# Editing a minibinder against YgaV

A binder for this site on YgaV, a putative helix-turn-helix transcriptional regulator from Pseudomonadota, faces a chemically mixed surface. Its strands expose cysteines, a phenylalanine and polar backbone beside acidic and basic side chains, so covering the nonpolar parts means approaching groups that favor water.

Target sequence: MTSSCCAPAALPAAAIDTDDLAALCKAIGHPARLQLLRHLIKHGDCYFGSLADVLPLAASTISKHVSILKEAGLIEGSSDVQRVCYCVRPERLAQLKAMIGAL

Starting minibinder, 91 residues: SPEKEEKLRKELLKEMKEVAEKLPEKYRKKMEELLKFIEREGEKPEEKKMSVKEAIKFARFFLKYVRRHLGKMPAVERGLEILDRIEKKLN

Computed backbone of the complex, before any changes:
């Protein structure tokens, strides 16, 4: 069976918003933020619990990384000091993948 | 009151389990994890129990996330209505 192909996937190269792509790349351009995203994706796109169990970092540092991902629109969530619920935004992740694929 | 809060927590968990059963497998499993998290965090002695208000916030967040992914679904809309109703009983 041939691949059915056609997720409407890749943007044409002329349609890539390079400023937006650069901002997304900056947002994921840190090992801890990549580890967080991979953890979310591995666990069904959402995590409920304490991020200290995922990243060996101080709470304030984790909060900063989370804020960067949230500001880029890659994750969304609700939290207090002890408890978090974060999910990947699937449409935003798809946009990133499409732009990368259209380079 | 403590008795009212515990009654509403049990109602929330029961109703949301029924909603979860009507979701596609990926989201059903994730909602079941959320409900276990809500239940477990309400029992930890070294932390404040998760309030019903906080539990509603997390459940509402997840149902809205599902709606963004899958579009309008009767089960999700029913679940959101249930959460609104439980929240009104808190006030």
């Amino acid at each position: 069976m041939t691949s059915s192909c056609c997720a409407p996937a890749a943007l044409p190269a002329a349609a890539i918003d390079t400023d937006d792509l650069a901002a997304l790349c900056k947002a994921i351009g840190h090992p801890a933020r990549l580890q967080l995203l991979r953890h979310l994706i591995k666990h069904g796109d959402c995590y409920f619990g304490s991020l200290a169990d995922v990243l060996p970092l101080a709470a304030s540092t984790i909060s900063k990384h989370v804020s960067i991902l949230k500001e880029a629109g890659l994750i969304e969530g609700s939290s207090d000091v002890q408890r978090v619920c974060y999910c990947v935004r699937p449409e935003r992740l798809a946009q990133l993948k499409a732009m990368i694929g259209a380079l | 009151s403590p008795e009212k809060e515990e009654k509403l927590r049990k109602e929330l968990l029961k109703e949301m389990k029924e909603v979860a059963e009507k979701l596609p497998e990926k989201y059903r499993k994730k909602m079941e994890e959320l409900l276990k998290f809500i239940e477990r965090e309400g029992e930890k002695p070294e932390e404040k129990k998760m309030s019903v208000k906080e539990a509603i916030k997390f459940a509402r967040f997840f149902l809205k996330y599902v709606r963004r992914h899958l579009g309008k679904m009767p089960a999700v809309e029913r679940g959101l209505e249930i959460l609104d109703r439980i929240e009104k009983k808190l006030n």

The binder meets the site with helix 2, helix 3 and the loop between them. Every structure and binding effect here is computed by a predictive model, and none is measured. Each step edits the incumbent, the best design so far, and is compared with it. Edits carry forward only when they produce a new incumbent.

## Step 1: Y65→F

Y65→F, in helix 3, leaves computed binding about the same, and tyrosine stays. Phenylalanine still touches the target's C46 and C87 but loses E76, P90 and the hydrogen bond to the V88 backbone. The hydroxyl appears to add little, though a new contact between binder F58 and target V84 may compensate.

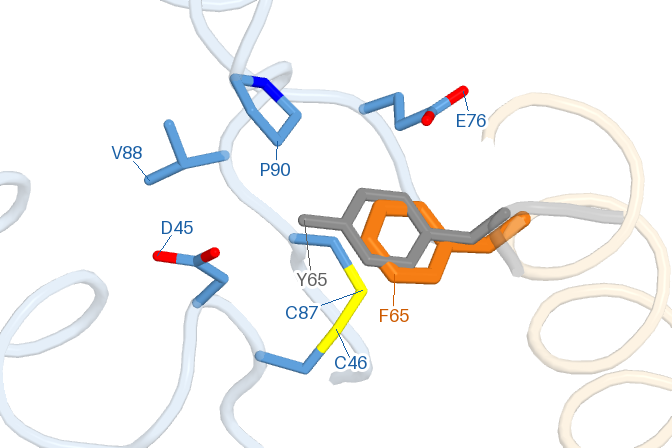
Y65→F near target C46, C87 and V88, with the old side chain gray, the new one orange and target residues blue. These views use one predicted model apiece and draw its polar contacts as dashes; only those that persist from model to model count as bonds in the text.

## Step 2: F58→M

With F58→M in helix 3, computed binding goes up, giving a new incumbent. The ring lies against target S78, R83 and C85, whereas methionine touches C85 and F48. Its flexible chain may settle more easily into this nonpolar patch.

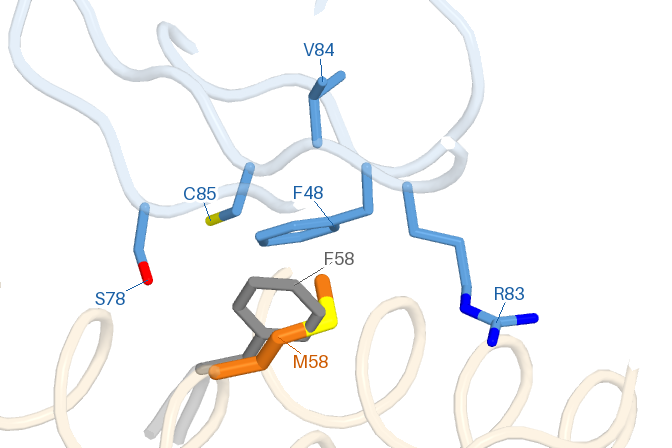
F58→M among target F48, S78, R83 and C85.

## Step 3: F37→I

F37→I, in helix 2, makes a poorer predicted binder. Phenylalanine spans target F48, G49 and R83, while isoleucine reaches only F48. The shorter, branched side chain probably cannot replace the ring's broad coverage.

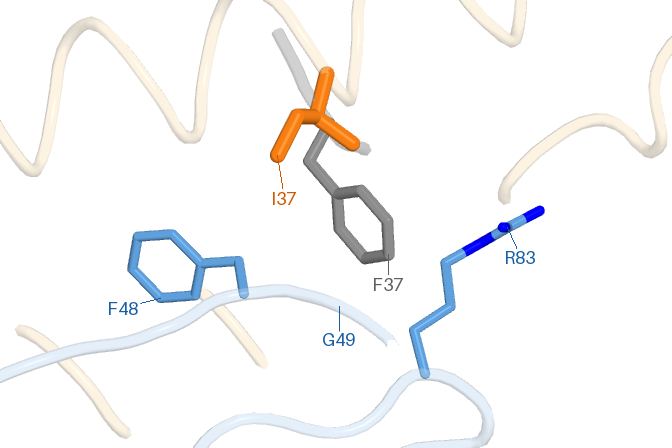
F37→I beside target F48, G49 and R83.

## Step 4: E54→Y

The modelled interface deteriorates with E54→Y in helix 3. Glutamate forms a salt bridge with target R83 but sits near the like charge of D80. Tyrosine instead rests against R83 and hydrogen-bonds to its backbone and to S78. These seemingly favorable contacts do not explain the decline.

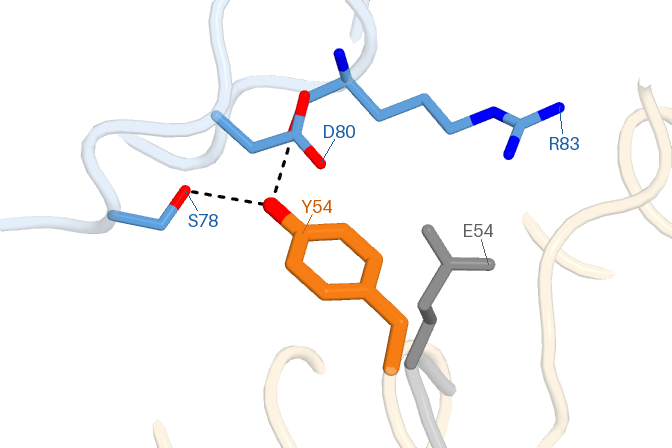
E54→Y with target S78, D80 and R83.

## Step 5: L34→F and K48→E

Together, L34→F in helix 2 and K48→E in the loop send computed binding sharply down. Position 34 still touches target F48, and position 48 keeps its backbone hydrogen bond to target R83. However, binder K26 loses its salt bridge to target D45, and binder F62 leaves target C46. The larger ring may displace its neighbors, but neither edit is isolated.

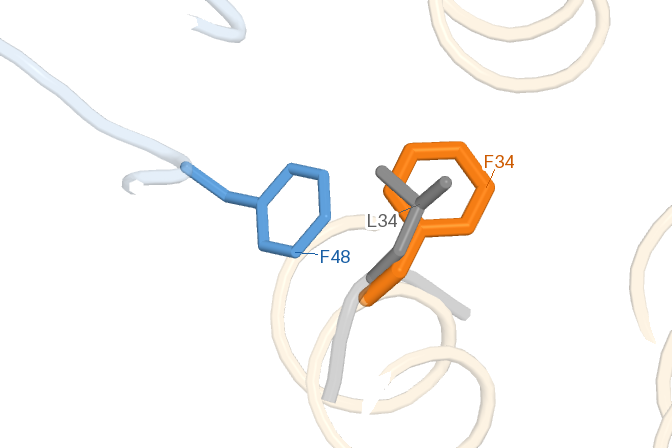
L34→F against target F48.

## Step 6: L34→I

L34→I alone is predicted to bind far worse. Leucine rests against target F48, but the variant cannot be placed reliably, so its contacts are unknown. Since the two side chains are isomers, shape probably matters: isoleucine branches closer to the helix backbone.

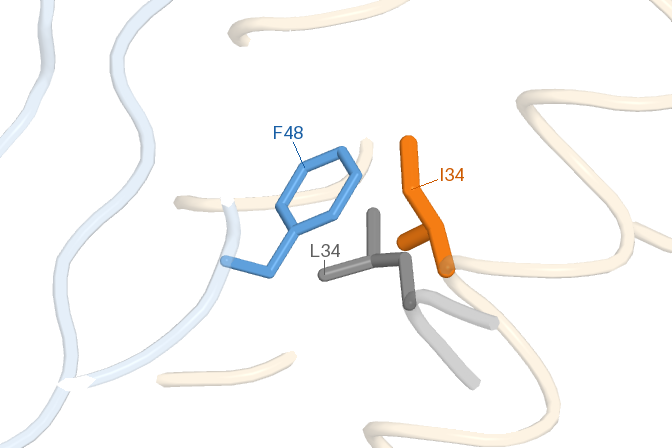
L34→I with target F48.

## Step 7: H69→L

H69→L, in helix 3, yields a better predicted binder and is carried forward. Both side chains touch target P90. Proline's hydrocarbon ring plausibly suits nonpolar leucine better than histidine, whose polar nitrogens are costly to shield from water.

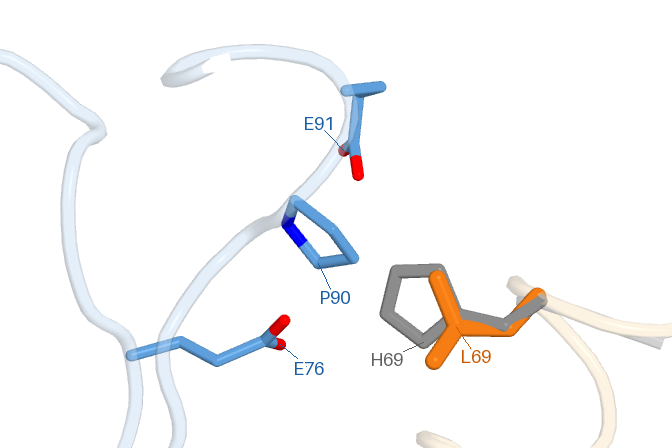
H69→L near target E76, P90 and E91.

## Step 8: K26→W and L69→F

Pairing K26→W in helix 2 with L69→F makes the modelled interface deteriorate greatly. Tryptophan trades the salt bridge with target D45 for contact with G44, which binder K30 no longer touches. Phenylalanine remains on target P90. The lost charge pair or either ring's bulk could be responsible.

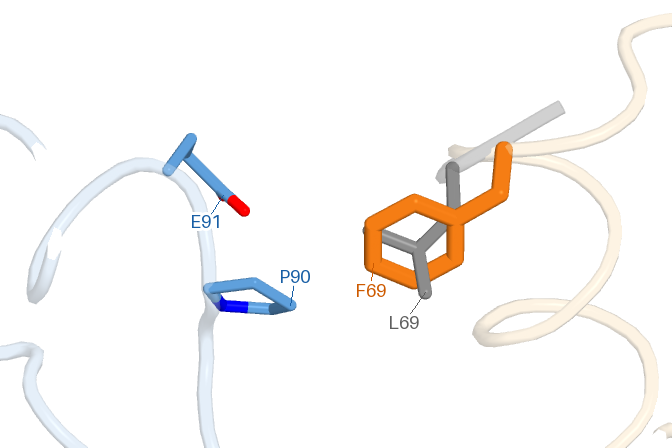
L69→F beside target P90 and E91.

## Step 9: K26→F and L34→K

K26→F with L34→K gives a far poorer predicted binder, with no dependable placement on the target. The edits remove the charge that pairs with target D45 and add one where leucine meets target F48. Either mismatch could be costly, and their effects cannot be separated.

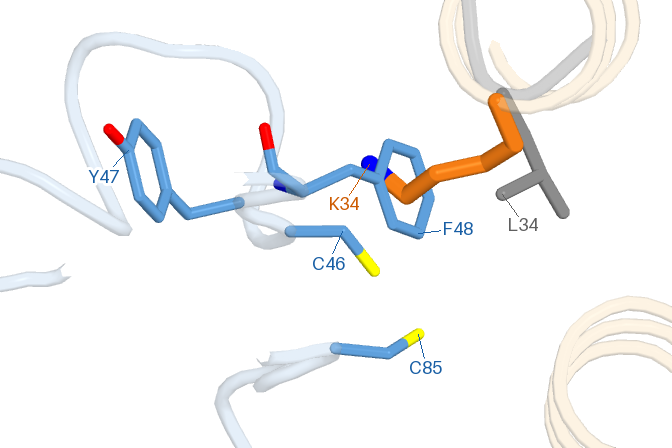
L34→K, laid onto the earlier design's pose, near target C46, F48 and C85.

## Step 10: K48→E and M58→F

The modelled interface improves when K48→E accompanies the reversal M58→F, and both enter the incumbent. The restored ring gives up target F48 and covers S78, R83, V84 and C85. Binder position 48 keeps its backbone hydrogen bond to target R83, whose positive charge may favor glutamate over lysine nearby. Binder K57 gains a hydrogen bond to the target's S79 backbone, and binder E54 now touches target D80. Step 2 favors methionine in another background, so the gain here belongs to the pair.

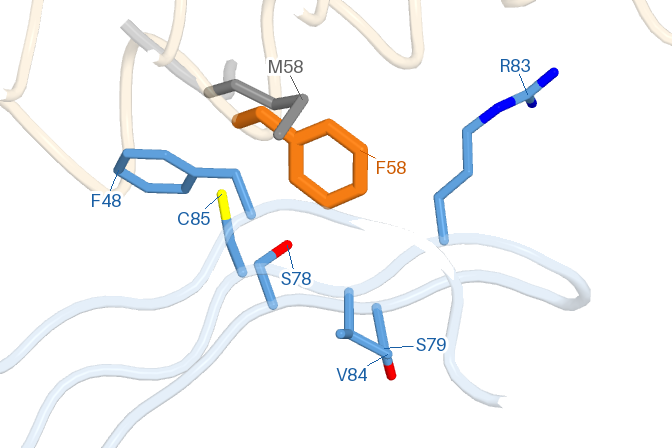
M58→F among target F48, S78, R83, V84 and C85.

## Step 11: M50→V

Computed binding goes down with M50→V in the loop. Valine still touches target R83, but that arginine loses its packing with binder E41 and its salt bridge with binder E54. The longer methionine may help position it for these partners.

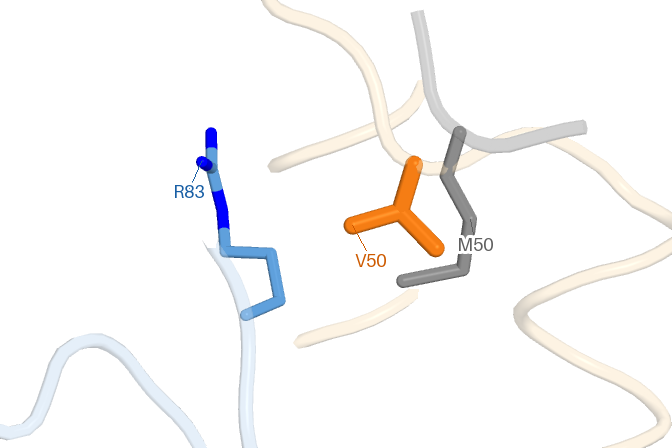
M50→V next to target R83.

## Step 12: F61→L

F61→L, in helix 3, is predicted to bind worse. Leucine retains target G77 and S78 but loses E76, C85 and C87, and binder K57 loses its hydrogen bond. A flat ring seems better able to span the neighboring strands.

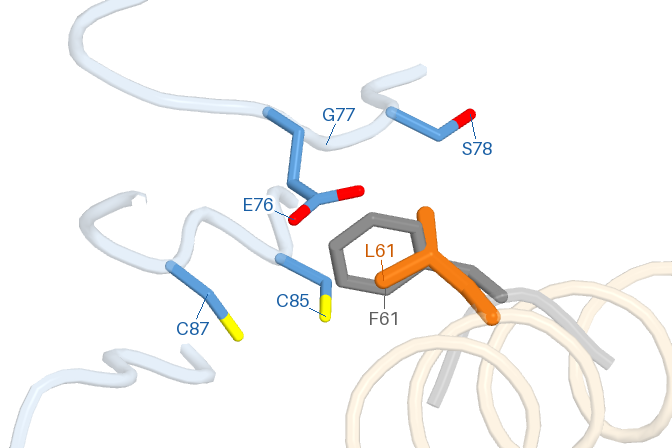
F61→L over target E76, G77, S78, C85 and C87.

## Step 13: E41→D

E41→D, in helix 2, produces a poorer predicted binder. Aspartate preserves the salt bridge with target R83 but no longer lies against that residue. Glutamate's extra methylene apparently supplies something that charge alone does not.

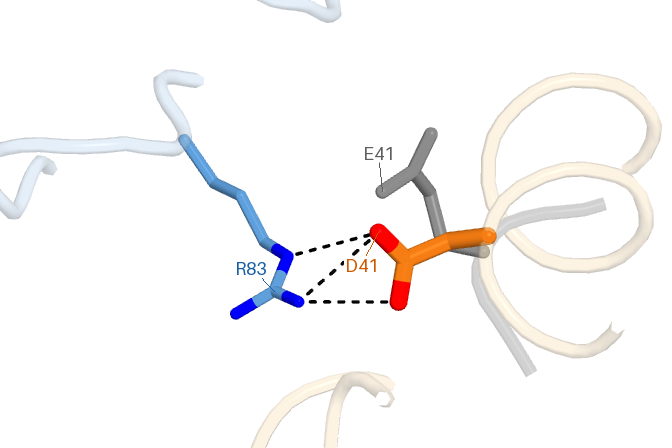
E41→D facing target R83.

## Step 14: E54→D

After E54→D, computed binding is essentially level, and the incumbent stands. Aspartate stays against the like-charged target D80 and loses the salt bridge to R83, which suggests that this bridge contributes little overall.

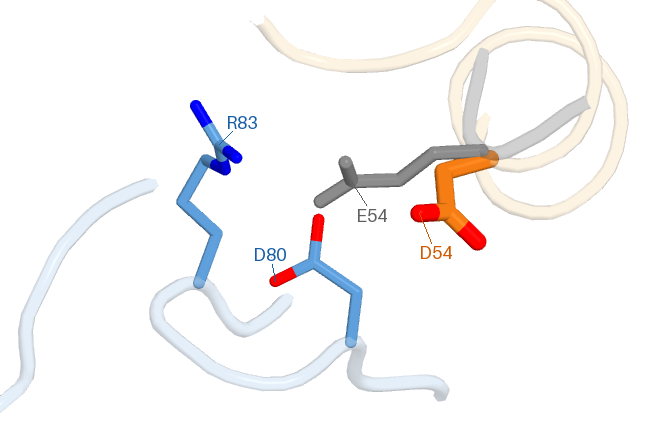
E54→D with target D80 and R83.

## Step 15: F58→W

With F58→W, the modelled interface deteriorates. Tryptophan keeps target R83, V84 and C85 and exchanges S78 for F48. Binder F61 also loses target S78, and binder K57 its bond to target S79, so the larger ring may push helix 3 off this strand.

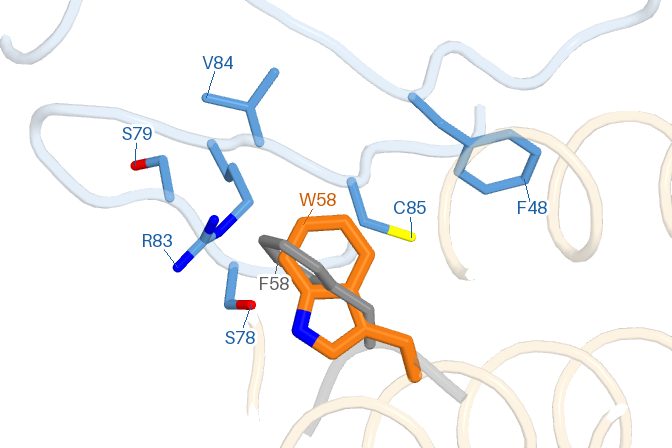
F58→W among target F48, S78, S79, R83 and C85.

## Step 16: E54→V

The E54→V variant is predicted to bind better and becomes the incumbent. Valine keeps the contact with target D80, shedding both the repulsion and the R83 salt bridge. Relief from pressing two acids together probably outweighs a bridge that looks dispensable in step 14.

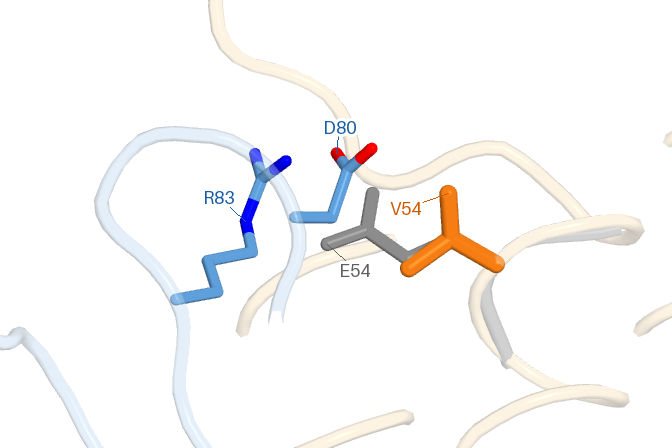
E54→V beside target D80 and R83.

## Step 17: V54→K

V54→K brings computed binding down. Lysine still touches target D80 and adds a hydrogen bond to the S79 backbone, while binder R68 loses its packing against target R89. The local contacts offer no clear cause. Taken with the tyrosine result, this suggests that position 54 disfavors large side chains.

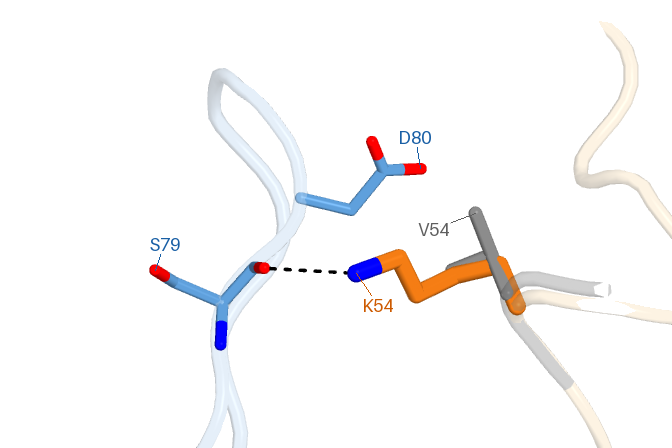
V54→K near target S79 and D80.

## Step 18: K57→Y

K57→Y, in helix 3, makes a much poorer predicted binder. The hydrogen bond to the target's S79 backbone gives way to contact with S78. Lysine's flexible amine may satisfy an exposed carbonyl that the rigid ring cannot reach.

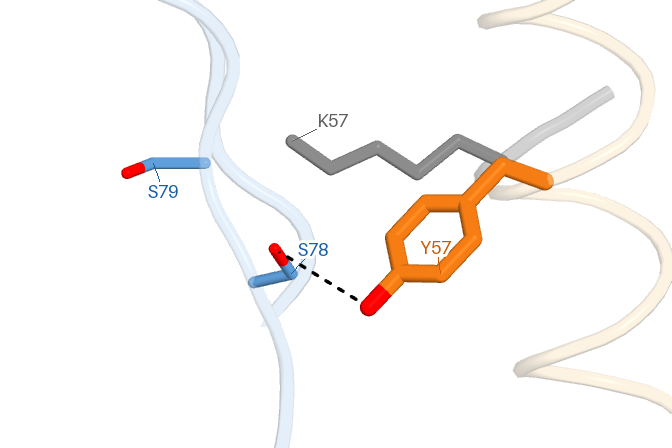
K57→Y alongside target S78 and S79.

## Step 19: E48→D and F61→Y

Computed binding drops steeply with E48→D and F61→Y, and no trustworthy bound arrangement emerges. In the incumbent, E48 bonds through its backbone to target R83, and F61 covers target E76, G77, S78, C85 and C87. Burying a hydroxyl there could be costly, but aspartate could also alter the loop.

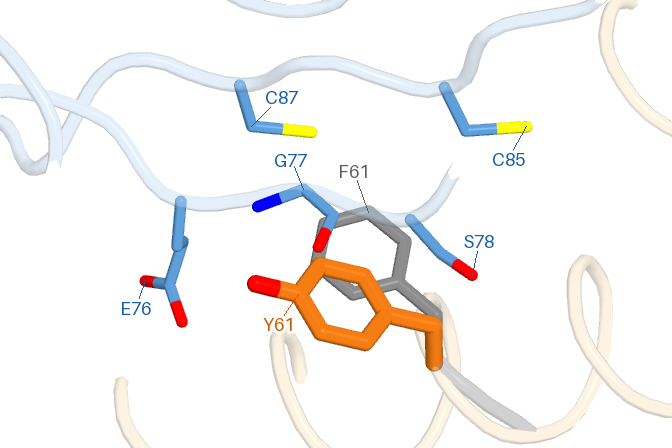
F61→Y, laid onto the earlier design's pose, over target E76, G77, S78, C85 and C87.

## The final design: K48→E, E54→V and H69→L

The best design is the incumbent from step 16. It carries K48→E, E54→V and H69→L, with position 58 back at phenylalanine. It is predicted to bind far better than the start, and its interface is modelled with confidence.

Final sequence: SPEKEEKLRKELLKEMKEVAEKLPEKYRKKMEELLKFIEREGEKPEEEKMSVKVAIKFARFFLKYVRRLLGKMPAVERGLEILDRIEKKLN

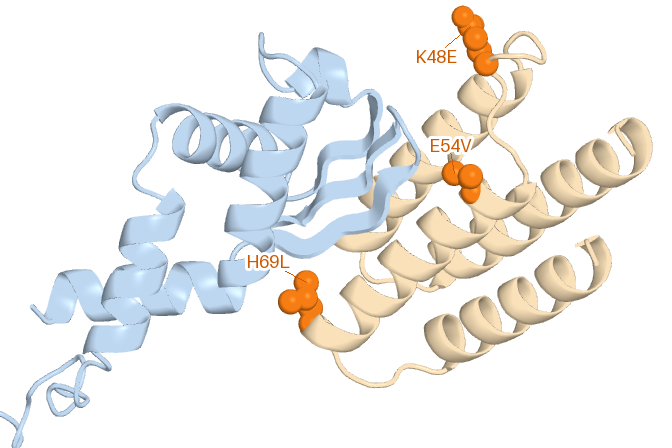
The final complex, with the target pale blue, the binder pale orange and side chains that differ from the start as orange spheres.

## What YgaV wants from a binder

The predictions favor a closely fitted nonpolar center, with binder L34 and F37 on target F48, and binder F61 across target C85 and C87. Binder position 58 takes phenylalanine or methionine, depending on context, and position 65 takes tyrosine or phenylalanine. Leucine at 69 suits target P90.

Around target R83, the favored binder residues are the long E41 and M50, with E48 supported only in combination with F58. Compact, neutral valine is preferred at 54, beside target D80. Lysine at 57 serves the target's S79 backbone, and lysine at 26 pairs with target D45, though it is never edited alone.

The predictions argue against shortening binder side chains 37, 41, 50 and 61, reshaping 34, or placing larger rings at 54, 57 and 58. An added hydrogen bond or a preserved salt bridge does not ensure better computed binding when the side chain's size and shape also change.